Researcher: This site on a CENP-V/GFA domain-containing protein from Alphaproteobacteria mixes acidic, basic and greasy side chains with exposed backbone. How can an antibody Fv satisfy them together?

The target: MSRDAIRNAQCSCGQFRLTVRGDPEWVNMCNCYDCQRRSGSAFHIAGFFREEQVLENEGDRTLYRRPTNEGRTLDLEFCPVCGVSLLFRVKLRPGMVAIHAGCFADRDFPAPDKIWFAHRAHPWVVLPPGENMTPPPE

The starting heavy (HC) and light (LC) chains, each numbered sequentially: VH: EVQLQQSGPELVKPGASVKISCKASGYTFTDYRINWVKQSPEKSLEWIGEMIPRIGKATYNQNFKAKATLTVDQSSSTAYMQLKSLTSEDSAVYYCARPLIYNGKPAALGMEVWGTGTTVTVSS VL: DIQMTQSPASLSASVGATVTITCRTSENVKILVAWYQQRQGKSPQLLVYAADYLADGVPSRFSGSGSGTQYSLKINSLQSEDVARYYCQHLRKRPYTFGGGTQLEIK

Modeller: Every structure and outcome here is computed, with no experimental check. Initially, HC loops meet target Ile6, Ala105 and the stretch from Ser12 to Arg17, while LC loops reach target Asp4, Leu55 and Glu58.

Researcher: Is binding gained or reduced with HC arginine 54 to lysine?

Modeller: Neither; predicted binding is about unchanged, so arginine stays. Its hydrogen bond to the backbone of target Ser12 gives way to a glancing contact, suggesting that bond contributes little.

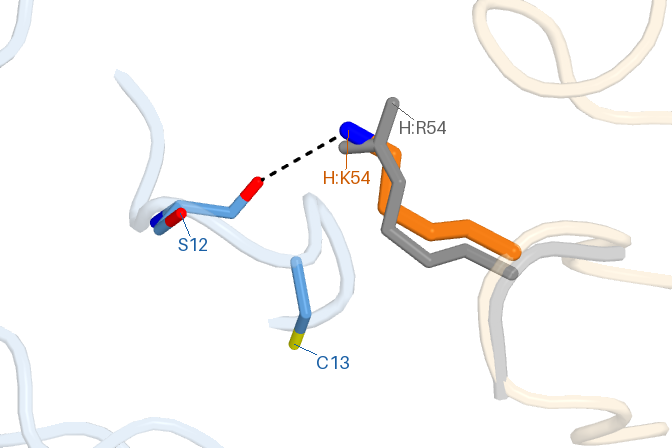
HC arginine 54 to lysine near target Ser12 and Cys13, with the old side chain gray, the new orange and target residues blue. Only one of the repeated predictions is pictured each time, with dashes for its possible hydrogen bonds; some don't hold up in repeat predictions, and the text doesn't count them.

Researcher: Does combining HC arginine 33 to tyrosine, HC isoleucine 55 to threonine and LC arginine 94 to tyrosine compromise binding?

Modeller: Yes, severely in the prediction, with no reliable placement on the target. The originals supply, respectively, a hydrogen bond to target Gly14's backbone, packing around target Cys13 and a salt bridge to target Glu58. Any of these could matter.

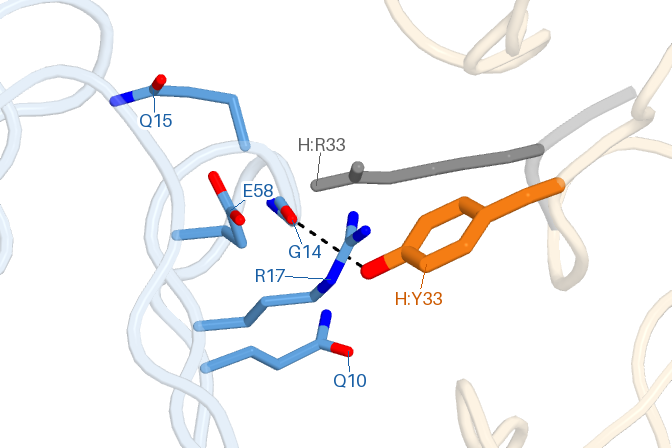
HC arginine 33 to tyrosine, with target Gly14, Arg17 and Glu58.

Researcher: Would HC arginine 33 to leucine, isoleucine 55 to valine and tyrosine 102 to asparagine be worth keeping?

Modeller: No, predicted binding declines. HC Leu33 cannot hydrogen-bond to target Gly14, and the shorter HC Val55 loses target Gln15. New bonds, including one from HC Asn102 to target Ile6's backbone, apparently fail to compensate.

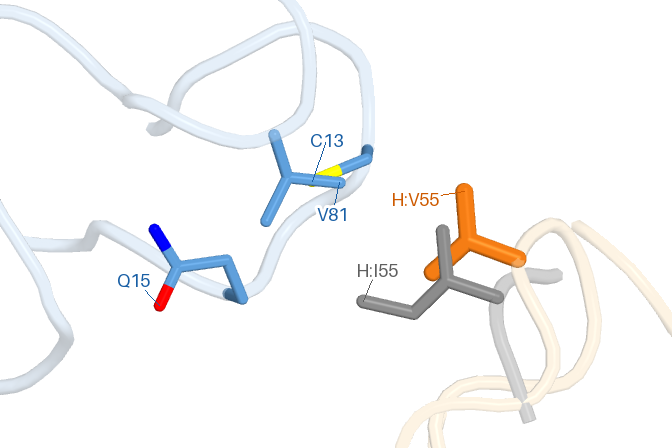
HC isoleucine 55 to valine, with target Cys13, Gln15 and Val81.

Researcher: What happens with HC asparagine 103 to glutamine, LC leucine 54 to methionine and LC arginine 92 to threonine?

Modeller: Predicted binding is reduced. These positions at most graze the target, before and after, so the contacts don't explain it.

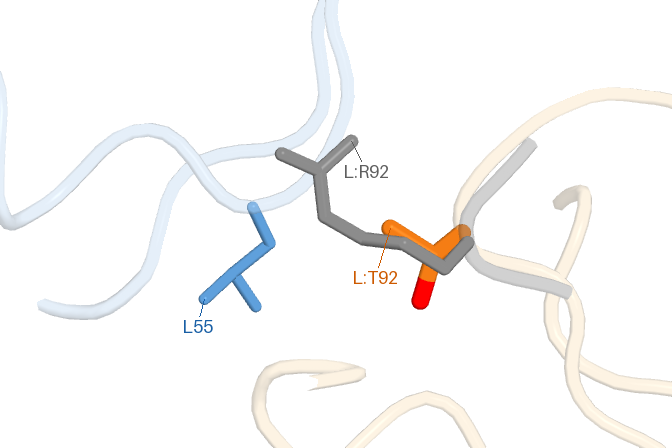
LC arginine 92 to threonine, near target Leu55.

Researcher: Do LC aspartate 52 to glutamate, leucine 54 to isoleucine and arginine 92 to tyrosine compromise binding?

Modeller: Yes, predicted binding falls sharply, and the Fv finds no convincing position. None of the originals holds the target firmly here, so the cause is unclear. The starting sequence remains the working design.

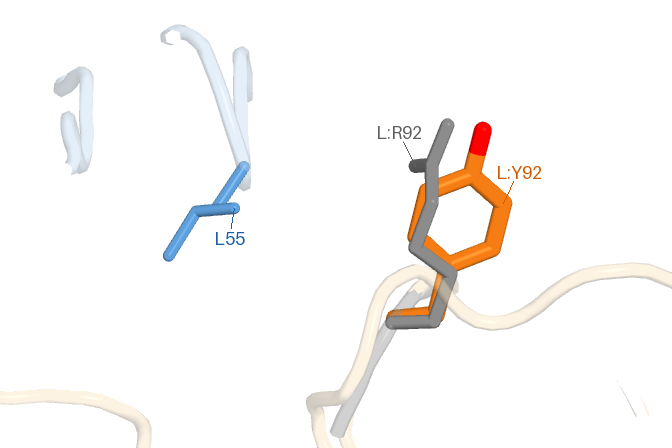
LC arginine 92 to tyrosine, near target Leu55.

Researcher: Are HC tyrosine 102 to glutamate and methionine 111 to leucine worth adopting?

Modeller: Not especially; predicted binding barely changes, and neither is kept. HC Tyr102's packing on target Ile6 disappears, as does HC Lys57's hydrogen bond to target Gln15, so both look dispensable. HC position 111 has no lasting contact either way.

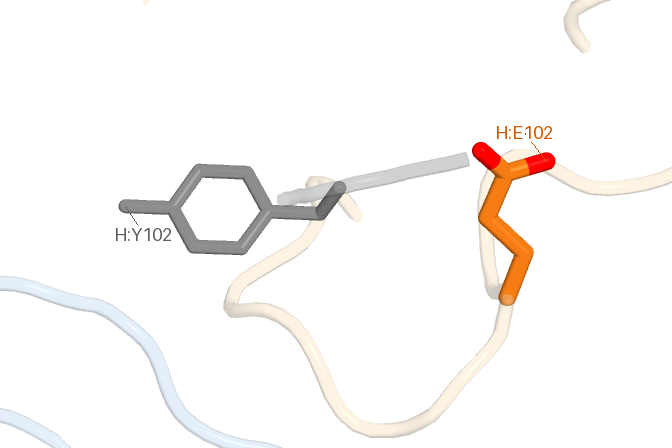
HC tyrosine 102 to glutamate, with the old binder laid onto the new pose and no target residue close enough to draw.

Researcher: Is binding gained or reduced with HC lysine 105 to glutamine, HC alanine 107 to leucine and LC arginine 92 to lysine?

Modeller: Gained, in the prediction, and this becomes the working design. HC Ala107 only brushes target Asn8, whereas leucine lies against target Ile6, Arg7 and Asn8, and HC Pro106 now packs on Asn8 too. HC Gln105 preserves the backbone hydrogen bond to target Ala105, and LC Lys92 stays peripheral. The added nonpolar contact plausibly helps, though no substitution is isolated.

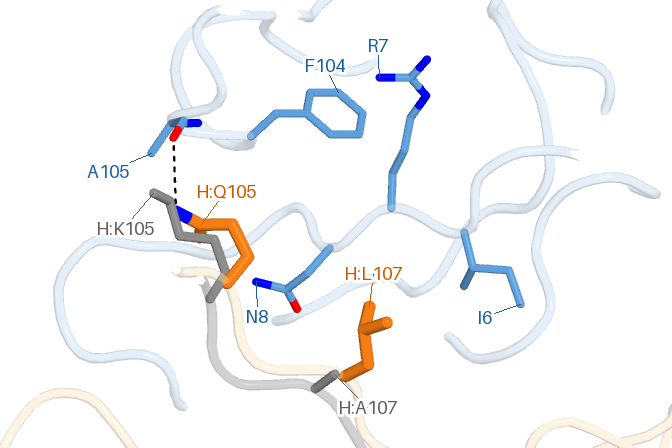
HC lysine 105 to glutamine and alanine 107 to leucine, with target Ile6, Arg7, Asn8 and Ala105.

Researcher: Do LC leucine 32 to methionine and tyrosine 53 to tryptophan compromise binding relative to that design?

Modeller: Yes, the predicted loss is large. LC Met32 keeps target Leu55 and adds Glu56. LC Trp53 still packs on target Arg3 and Ile6, but loses tyrosine's hydrogen bond to the backbone of target Asp4, which may be the costly part.

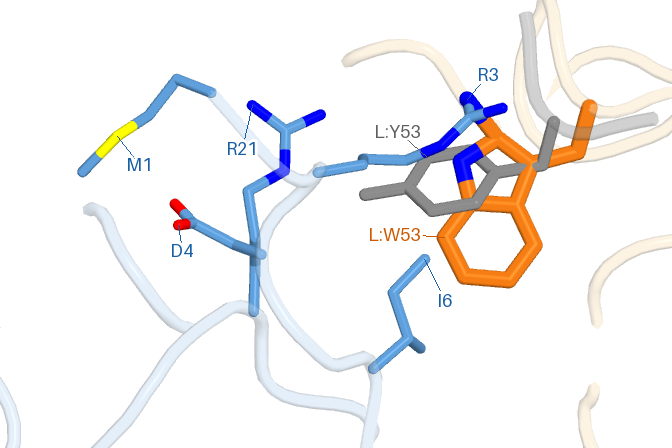
LC tyrosine 53 to tryptophan, with target Arg3, Asp4 and Ile6.

Researcher: Would HC glutamine 105 to lysine, LC lysine 30 to asparagine and LC arginine 94 to lysine be worth keeping?

Modeller: No, predicted binding drops steeply, leaving no trustworthy pose. HC Lys105 works in the starting design, so suspicion falls more on the LC pair. Asparagine may be too short to replace LC Lys30's hydrogen bond to target Val54's backbone.

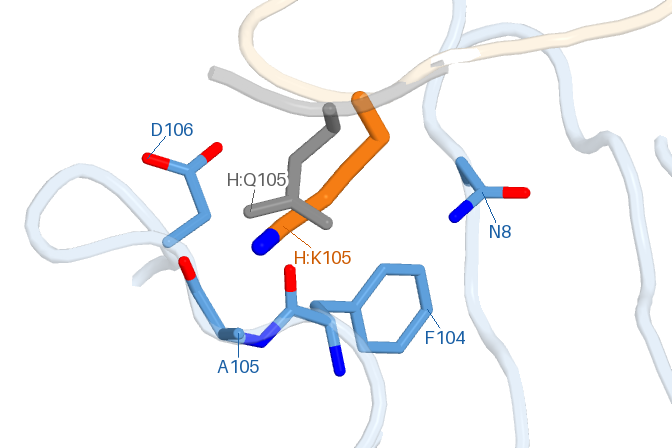
HC glutamine 105 to lysine, with the variant laid onto the earlier pose near target Phe104 and Ala105.

Researcher: Which way does binding go with HC isoleucine 55 to leucine, LC aspartate 52 to histidine and LC leucine 91 to asparagine?

Modeller: Predicted binding is reduced. HC Leu55 keeps the same partners, and LC position 91 remains marginal. In the working design, LC Asp52 forms a salt bridge with target Arg3; histidine loses it, a plausible cause.

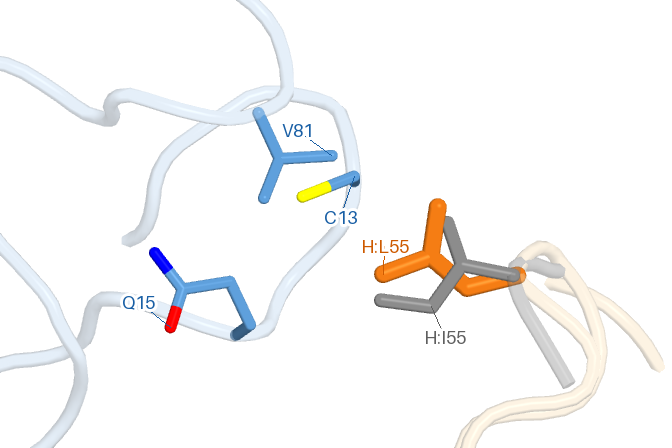
HC isoleucine 55 to leucine, with target Cys13, Gln15 and Val81.

Researcher: Does HC alanine 108 to asparagine compromise binding?

Modeller: No, it's a predicted improvement and is carried forward. Alanine scarcely reaches target Arg17 and Glu56. Asparagine rests against the first and hydrogen-bonds to the second, so a small amide seems well suited to this charged patch.

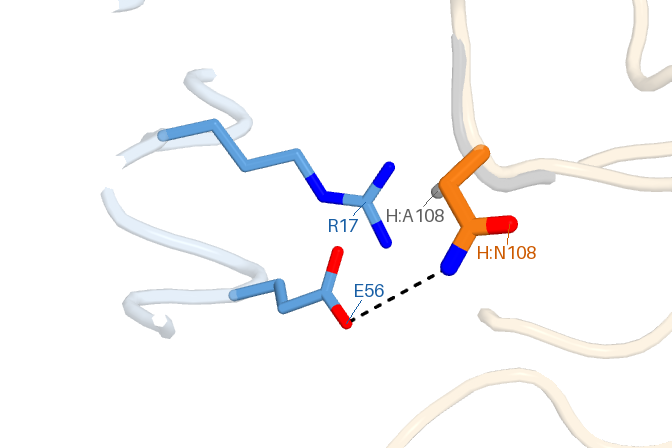
HC alanine 108 to asparagine, with target Arg17 and Glu56.

Researcher: Would HC asparagine 108 to threonine be worth keeping?

Modeller: No, modelled binding declines. Threonine packs on and hydrogen-bonds to target Arg17 but gives up Glu56, and HC Ile55 loses some packing. Both alanine and threonine lack the Glu56 bond, which suggests it underlies asparagine's advantage.

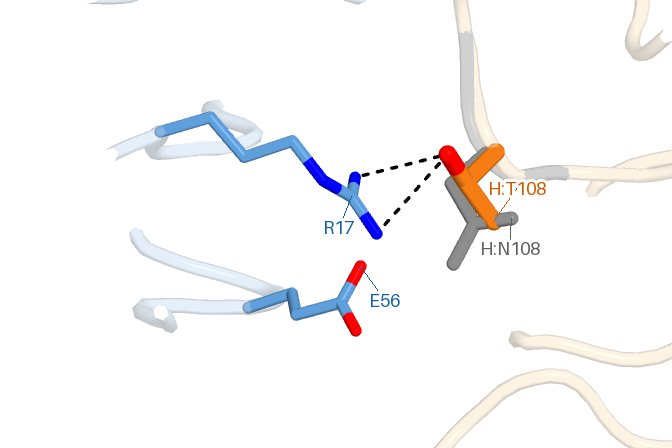
HC asparagine 108 to threonine, with target Arg17 and Glu56.

Researcher: Is binding gained or reduced with HC arginine 33 to tyrosine alone?

Modeller: Reduced, as predicted here. Tyrosine still packs on target Arg17, and HC Glu50 gains a salt bridge to that residue. But arginine's bond to target Gly14 and its salt bridge with target Glu58 vanish. Those apparently outweigh the drawback of two nearby positive charges.

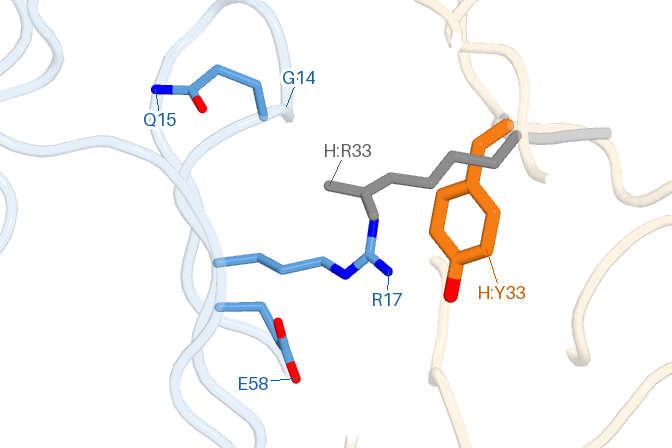
HC arginine 33 to tyrosine, with target Gly14, Arg17 and Glu58.

Researcher: Do LC tyrosine 53 to arginine and arginine 94 to lysine compromise binding?

Modeller: No, predicted binding improves, and both join the working design. LC Arg53 sheds packing on target Ser2 and Arg3 but retains Ile6 and, unlike tryptophan, the Asp4 backbone bond. LC Lys94 keeps the salt bridge to target Glu58 without crowding target Arg17's positive charge. That may ease repulsion, though either substitution could be responsible.

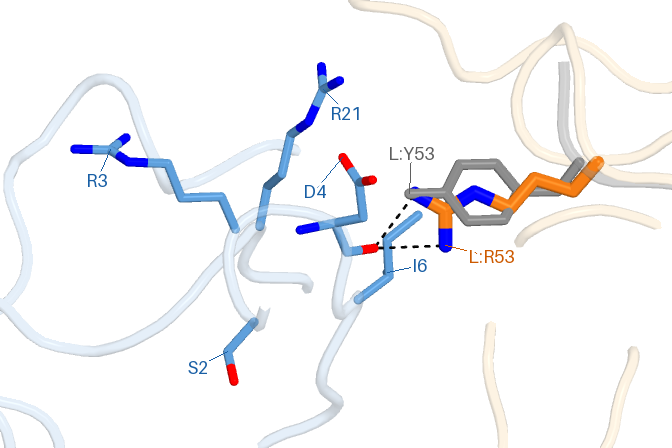
LC tyrosine 53 to arginine, with target Arg3, Asp4 and Ile6.

Researcher: Would HC leucine 109 to phenylalanine be worth adopting?

Modeller: No, predicted binding declines greatly. The ring keeps target Ile6 and adds Thr19, but HC Leu107 comes away from target Arg7 and Asn8. The extra bulk probably displaces the loop, so leucine stays.

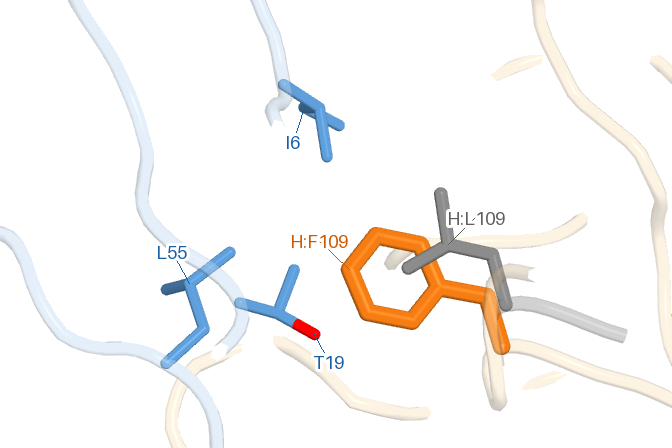
HC leucine 109 to phenylalanine, with target Ile6, Thr19 and Leu55.

Researcher: Which design is best overall?

Modeller: The one carrying HC Gln105, Leu107 and Asn108 with LC Arg53, Lys92 and Lys94. Its interface is confidently modelled, and its predicted binding is far better than at the start.

Its sequence: VH: EVQLQQSGPELVKPGASVKISCKASGYTFTDYRINWVKQSPEKSLEWIGEMIPRIGKATYNQNFKAKATLTVDQSSSTAYMQLKSLTSEDSAVYYCARPLIYNGQPLNLGMEVWGTGTTVTVSS VL: DIQMTQSPASLSASVGATVTITCRTSENVKILVAWYQQRQGKSPQLLVYAADRLADGVPSRFSGSGSGTQYSLKINSLQSEDVARYYCQHLKKKPYTFGGGTQLEIK

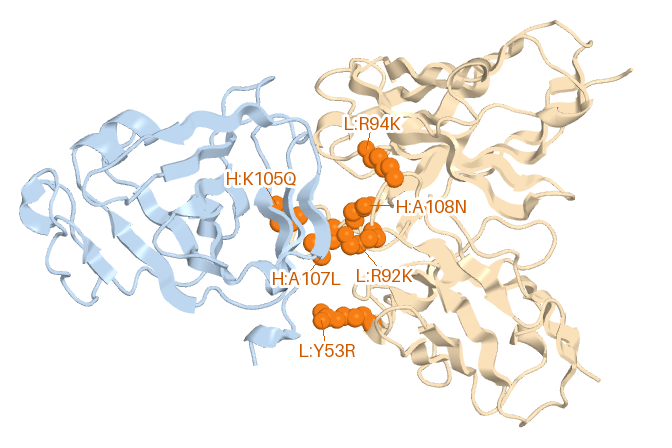
The final complex, with the target pale blue, the binder pale orange and side chains that differ from the start as orange spheres.

Researcher: What does this target want from a binder?

Modeller: The predictions favor aliphatic packing on its nonpolar patches: HC Leu107 and Leu109 on target Ile6, HC Ile55 by target Cys13 and Val81, and LC Ile31 and Leu32 on target Leu55. They favor hydrogen-bond donors facing exposed backbone, with HC Arg33, HC Gln105, LC Lys30 and LC Arg53 meeting target Gly14, Ala105, Val54 and Asp4 respectively. The target's acidic residues suit an amide at HC 108 for Glu56, and positive charges at HC 33 and LC 94 for Glu58.

They disfavor phenylalanine at HC 109, tyrosine at HC 33 and trading away the bond to target Glu56. Tryptophan at LC 53 is also suspect, though it appears only alongside another substitution.